# Nanobody mutations against a DivIVA domain-containing protein

The target is a DivIVA domain-containing protein from Streptosporangiaceae.

Target sequence: MRDRHLVDDVNEPASRYAFDVVMRGYDRHLVHDLLQRVEKTLTGTANELERITPDAIRMAKLKVAFRGYHRSQVDAALLDCVRRLEKA

Starting nanobody, numbered sequentially: QVQLVESGGGLVQPGGSLRLSCAASGSIESAPTVGWYRQAPGEQRESVASMWWNGATQYADSVKGRFTISRDNAKNTVALQMNSLKPEDTAVYYCHAKSYEDDEEVDYWGQGTQVTVSS

This is the structural model for those sequences.
């Protein structure tokens, strides 16, 4: 059984952060997963397996892909995510 | 596309152990997360355990210290070792994988395997 939902819904990373796709950038799927976890945590909709902490972001170890998101843009967004989680 | 098939469920006495296995028909090595959920009769499906792409694990408070999730990428399987089972663990257990296809998040679910803990 398979469920699909667009990354662009209310928890969608592109509504707050935008990234260029470049050669040798961060894996887009891992970036989306991290950002989705942040938004679910901040809105109180994350389950026990989705909740994320600032330290988990710092230790995420994003993989580099042939075509991925611009690394410095993602790094800046993740720093903003850490700040947002720490204020919560 | 990925298909997930659970096995290893059954009837066990309280305090016993079971090991669930989930075979995947496509590679789950790059999936952001894999995990296990369960649903008891009359209840909503609840999270049990997950493993991230980097090997980090998370567990529901109700199973911490008793359940262990593991992944075998060579066999393309995910396992859940369940020890010290309680009647409250009785449920259908579902294997789960989160993946992405054409920039869409996709959740894959197995059909479930019944675990019954009863004296």
């Amino acid at each position: 059984m398979r469920d699909r939902h667009l990354v662009d819904d209310v928890n969608e990373p592109a509504s707050r952060y935008a990234f260029d796709v470049v050669m040798r950038g961060y894996d887009r799927h891992l970036v989306h997963d991290l950002l989705q976890r942040v938004e679910k945590t901040l809105t109180g909709t994350a389950n026990e397996l989705e909740r994320i902490t600032p330290d988990a972001i710092r230790m995420a170890k994003l993989k580099v892909a042939f075509r991925g998101y611009h690394r410095s843009q993602v790094d800046a967004a993740l720093l903003d995510c850490v700040r947002r989680l720490e204020k919560a | 596309q990925v298909q997930l098939v659970e096995s290893g469920g059954g009837l066990v006495q309280p305090g016993g152990s079971l090991r669930l296995s989930c075979a995947a028909s496509g590679s789950i090595e790059s999936a952001p997360t894999v995990g296990w959920y369960r649903q008891a009769p009359g209840e909503q499906r609840e999270s049990v355990a997950s493993m991230w792409w980097n090997g980090a694990t998370q567990y529901a408070d109700s199973v911490k210290g008793r359940f262990t999730i593991s992944r075998d990428n060579a066999k393309n399987t995910v396992a859940l070792q369940m020890n010290s089972l309680k009647p409250e663990d009785t449920a259908v257990y579902y294997c789960h994988a989160k993946s992405y296809e054409d920039d869409e998040e996709v959740d894959y679910w197995g059909q479930g395997t019944q675990v019954t803990v009863s004296s």

All structures and effects are computational predictions, and none is confirmed by experiment.

## W52S/E104V/E105K

With W52S/E104V/E105K installed, the nanobody is predicted to be a far inferior binder, with no reliable pose. Originally, W52 in CDR2 packs against target R37, I52 and A56. In CDR3, E104 forms a salt bridge with target R4, and E105 hydrogen-bonds to target H5 and Q36. Removing a large ring and two acidic groups together may cost too much. The starting design remains the template, the best design so far.

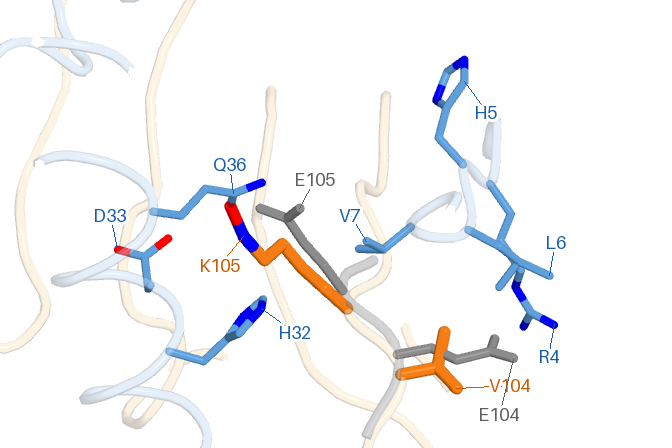
E105K and E104V near target R4, H5 and Q36, with old side chains gray, new ones orange and target residues blue. Each close-up shows one of several predicted models, with close polar atoms joined by dashes; the text goes by what most predictions agree on, which may be fewer bonds.

## P32V/V34M/W53Y

Predicted affinity for P32V/V34M/W53Y improves. In CDR1, V32 packs against target L30 and D33 as proline did, while position 34 has no steady contact either way. In CDR2, Y53 touches fewer residues than tryptophan but keeps the packing on target L30 and the hydrogen bond to the A60 backbone. Binder T33 and W52 gain hydrogen bonds to target R37 and D33, respectively, perhaps because the smaller ring lets the loops resettle. This variant becomes the template.

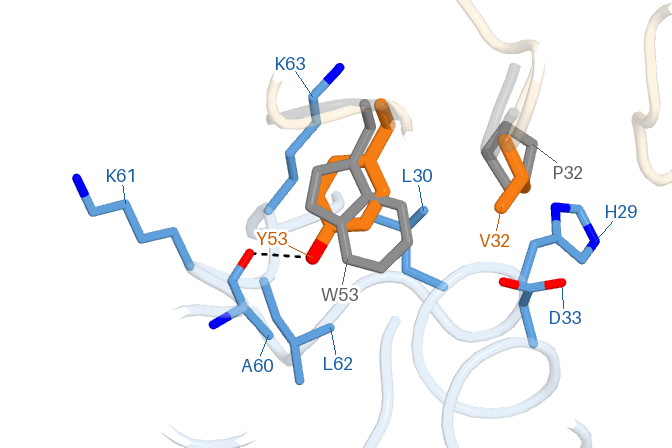
W53Y and P32V near target L30, D33 and A60.

## W52Q/Q58A/E104S

The W52Q/Q58A/E104S variant is expected to bind about as strongly as the template, which stays. Q52 replaces tryptophan's packing and its bond to target D33 with a hydrogen bond to R37. A58 in CDR2 still touches target L49 but loses glutamine's bonds to R37 and the R51 backbone. Position 104 has no steady contact before or after. The pose shifts, possibly offsetting the losses.

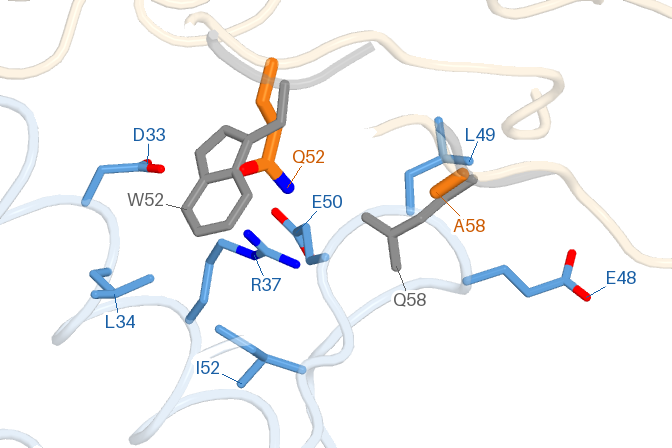
W52Q and Q58A near target D33, R37 and L49.

## S30D/A31I

With S30D/A31I, the binder grips the target better in the prediction. Neither CDR1 position makes steady contact before or after. Elsewhere, binder N54 gains a hydrogen bond to the target M59 backbone, and E104 packs against target R4. The benefit may be indirect, arising through loop shape. Both mutations enter the template.

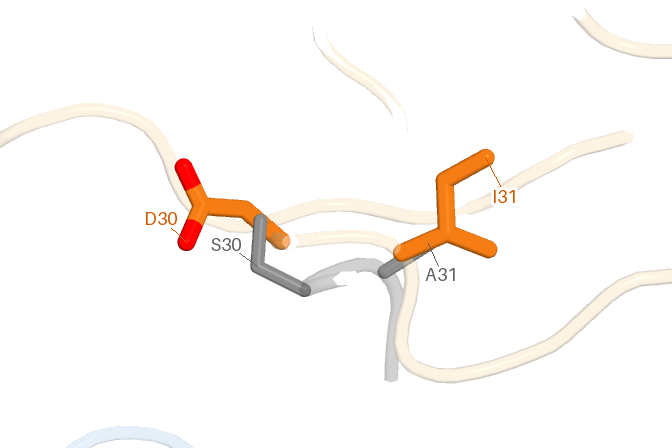
S30D and A31I, with no target residue close enough to be drawn.

## E29D/Q58N

There is reason to expect that E29D/Q58N makes binding neither stronger nor weaker. Position 29 in CDR1 stays out of steady contact. The shorter N58 keeps the packing on target L49 and the bond to the R51 backbone but loses the bond to R37. Binder T33 and W52 also release R37, suggesting that these contacts are dispensable. The template is unchanged.

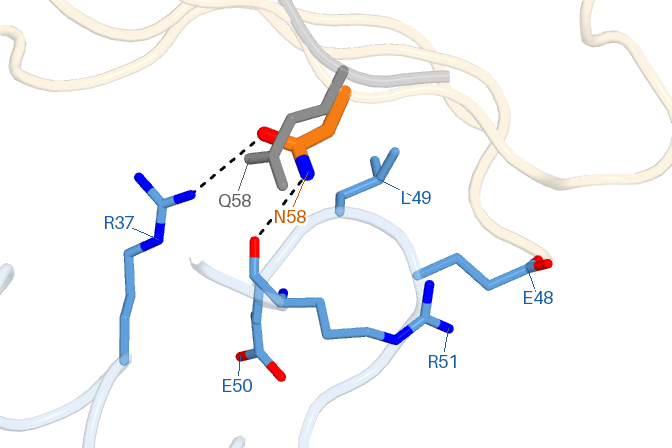
Q58N near target R37, L49 and R51.

## E101N/D103T/E105D

With E101N/D103T/E105D installed in CDR3, the nanobody is predicted to be an inferior binder. N101 loses the salt bridge to target R4. T103 packs against target H32 instead of pairing with the V7 backbone, and D105 keeps the bond to Q36 but loses backbone pairing with H5. The pose shifts, and the loop appears to peel away from the target's N-terminal strand. The mutations are dropped.

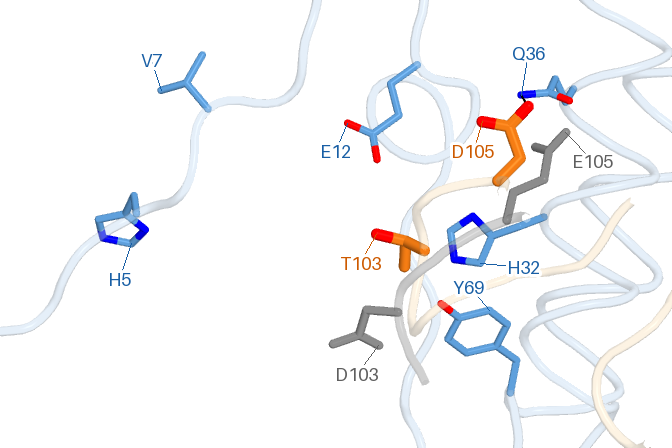
E105D and D103T near target H5, V7, H32 and Q36.

## D103H/E104Y/Y108P

Predicted affinity for D103H/E104Y/Y108P is severely compromised, and no dependable pose emerges. In the retained template, D103 pairs with the target V7 backbone, E104 bridges to R4, and Y108 in CDR3 packs against and hydrogen-bonds to R2. The variant removes two negative charges beside an arginine-bearing strand, and proline may also distort the loop.

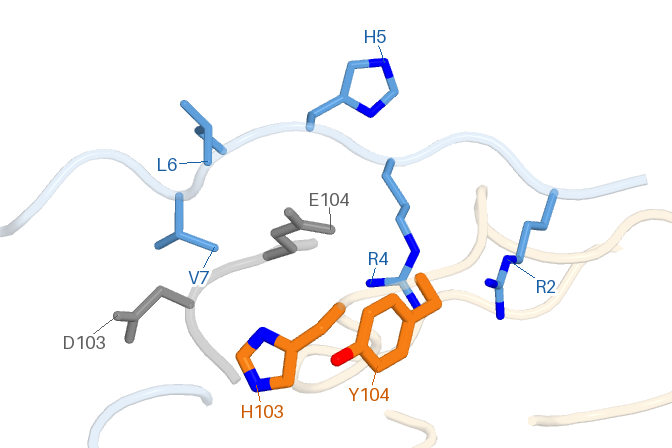
E104Y and D103H laid onto the template's pose, near target R4, H5 and V7.

## V32L/E104V

The V32L/E104V variant is expected to bind less strongly than the template and is set aside. L32 packs against target L30 and D33, as valine does. V104 keeps contact with target L6 but cannot form the R4 salt bridge. Binder Y100 loses its hold on target D33, and D103 exchanges its V7 backbone pairing for bonds to R28 and H29.

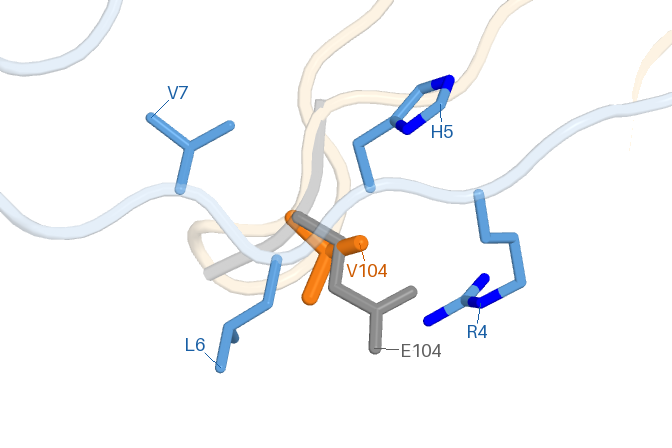
E104V near target R4 and L6.

## E29D/E104V

With E29D/E104V, the modelled grip on the target is about the same, and the template stays. D29 makes no steady contact, and V104 only grazes target R4 through V7, while binder D103 again gains bonds to R28 and H29. Since E104V is tolerated here, V32L is the likelier liability in the preceding variant, perhaps because leucine crowds the target helix.

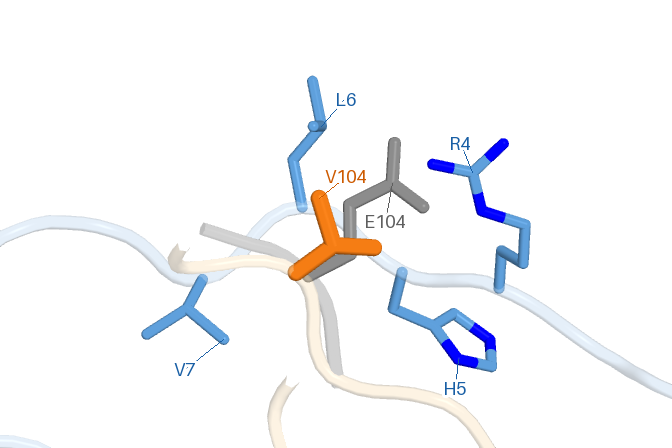
E104V beside target R4, H5, L6 and V7.

## Y59G/E104M

There is reason to expect that Y59G/E104M leaves binding essentially unchanged. Position 59 in CDR2 is peripheral as either residue. M104 lies along target R4, H5 and L6, and this packing may compensate for the loss of both salt bridges to R4, from binder E104 and E101. Neither mutation is kept.

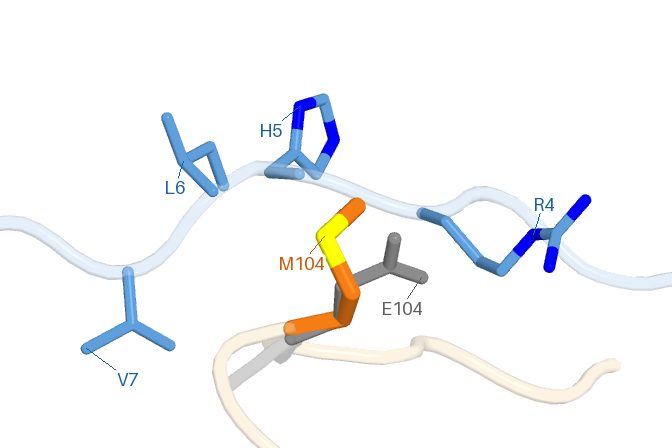
E104M near target R4, H5 and L6.

## Y53F/E104Q

With Y53F/E104Q installed, the nanobody is predicted to be an inferior binder, so the template stands. F53 packs against target L30 and K61 through K63 but loses tyrosine's hydrogen bonds to the A60 and K61 backbone. Q104 makes no steady contact, and binder E101 also releases target R4. Given the tolerance at position 104, the missing tyrosine hydroxyl is the more plausible cause.

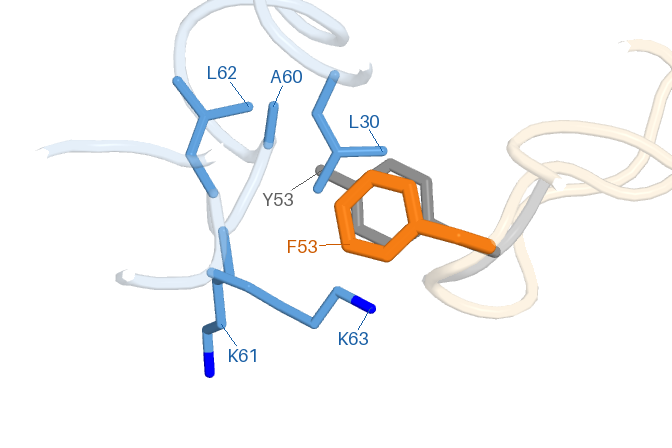
Y53F near target L30, A60 and K61.

## N54V/Q58D/E104Q

Predicted affinity for N54V/Q58D/E104Q falls sharply, with no reliable pose, and the variant is discarded. In the template, N54 in CDR2 hydrogen-bonds to the backbone of target M59 and A60, which a valine side chain cannot do. D58 would bring negative charge near target E48 and E50, and Q104 removes a charge partner for R4. Their separate effects are unresolved.

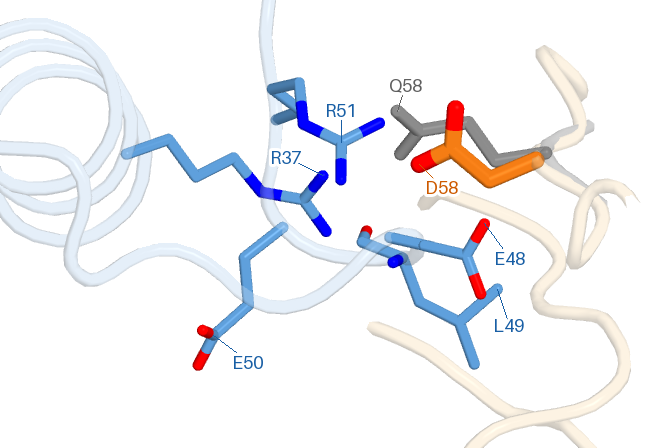
Q58D laid onto the template's pose, near target R37, E48, L49 and E50.

## Y53M/Y59I/Y108M

The Y53M/Y59I/Y108M variant is expected to bind far less strongly than the template, and its placement is uncertain. Methionine offers neither the ring nor the hydroxyl available to Y53 at target L30, A60 and K61, or to Y108 at R2. These losses probably outweigh the change at peripheral Y59. The template is retained.

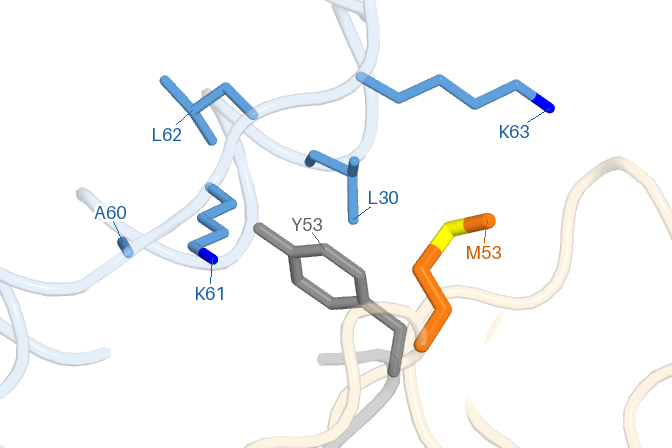
Y53M near target L30, A60 and K61.

## S50T/D107E/Y108L

With S50T/D107E/Y108L, the modelled grip is far worse, and no trustworthy pose results. In the template, which stays, S50 in CDR2 packs against target L49, and D107 pairs with the D3 backbone. Their replacements are conservative, though larger. Losing the Y108 ring at target R2 is a plausible cause, but crowding at the other sites is also possible.

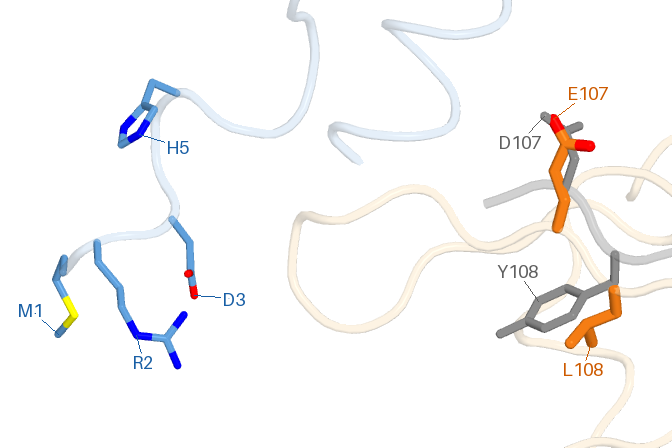
D107E and Y108L near target R2 and D3.

## T33V/Q58N

There is reason to expect that T33V/Q58N makes binding stronger. V33 in CDR1 and N58 both give up hydrogen bonds to target R37, while N58 keeps its L49 and R51 contacts. Binder W52 leaves target D33 and L34 to pack against E50, and both W52 and S50 gain bonds to the L49 backbone. Because Q58N was neutral alongside E29D, T33V or the combination probably favors this seating of CDR2. This variant becomes the template.

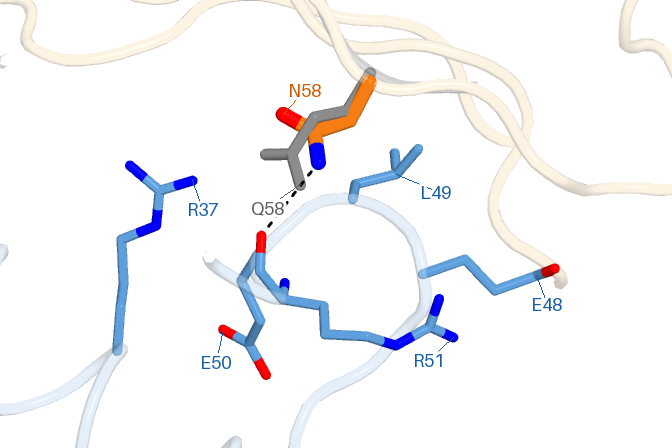
Q58N beside target R37, L49, E50 and R51.

## Y53F/E105Q

With Y53F/E105Q installed, the nanobody is predicted to be a far inferior binder, lacking a reliable pose. Phenylalanine again removes the hydroxyl from Y53, which bonds to the target A60 backbone. E105 pairs with the target H5 backbone and lies near D33, so glutamine might have relieved charge repulsion, but no net benefit appears. Both mutations are dropped.

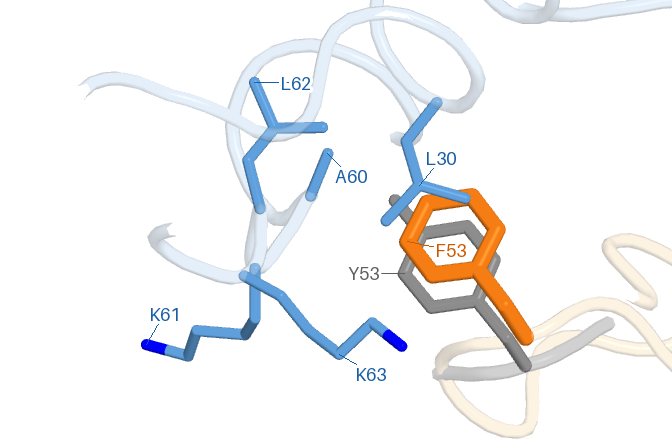
Y53F beside target L30, A60 and K61.

## N58T/Y100L/Y108P

Predicted affinity for N58T/Y100L/Y108P is severely compromised, with no dependable pose. In the template, Y100 in CDR3 packs against target V7, H29, H32 and D33 and hydrogen-bonds to D33, a dual role that leucine is unlikely to fill. The variant also alters the N58 contact with target L49 and R51 and removes the Y108 ring from R2. The template stays.

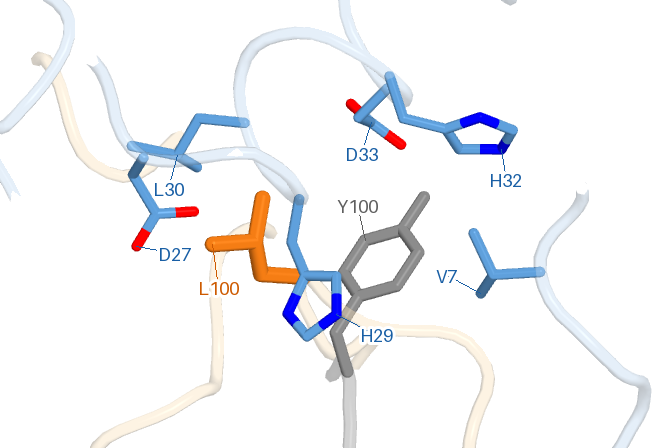
Y100L laid onto the template's pose, near target V7, H29, H32 and D33.

## Final design and target preferences

The best design carries S30D/A31I/P32V/T33V/V34M/W53Y/Q58N. It is predicted to bind far better than the start, with a confidently modelled interface.

Final sequence: QVQLVESGGGLVQPGGSLRLSCAASGSIEDIVVMGWYRQAPGEQRESVASMWYNGATNYADSVKGRFTISRDNAKNTVALQMNSLKPEDTAVYYCHAKSYEDDEEVDYWGQGTQVTVSS

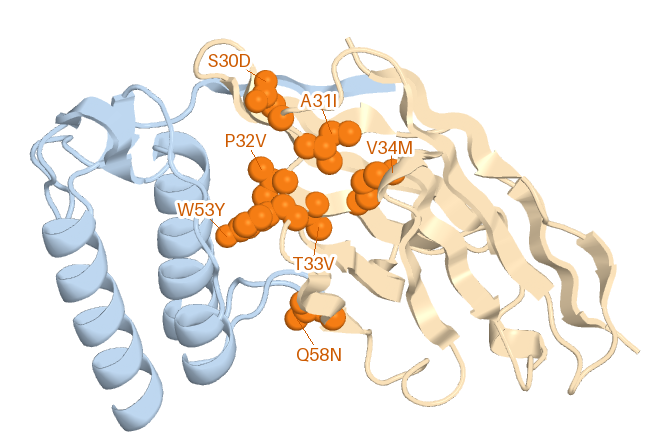
The final complex, with the target pale blue, the binder pale orange and side chains that differ from the start as orange spheres.

The predictions favor a binder that runs along the target's N-terminal strand, with the backbones of binder D103, E105, D107 and W109 pairing with target V7, H5, D3 and M1. Aromatic Y108 covers target R2, and acidic E101 and E104 meet R4, although position 104 tolerates uncharged residues. On the target helix, binder Y100 supplies a ring and a hydrogen bond, K98 complements D33, and compact V32 sits against L30.

In CDR2, the predictions favor hydrogen bonds to the target backbone: Y53 to A60, N54 to M59 and A60, N58 to R51, and S50 and W52 to L49. Framework Y37 and S47 also pack against L49, while hydrogen bonds to target R37 appear expendable. The changes to avoid are replacing Y108 or E105, losing hydrogen bonding at position 53 or 54, and enlarging V32 to leucine. Each accompanies weaker predicted binding, though always alongside other mutations.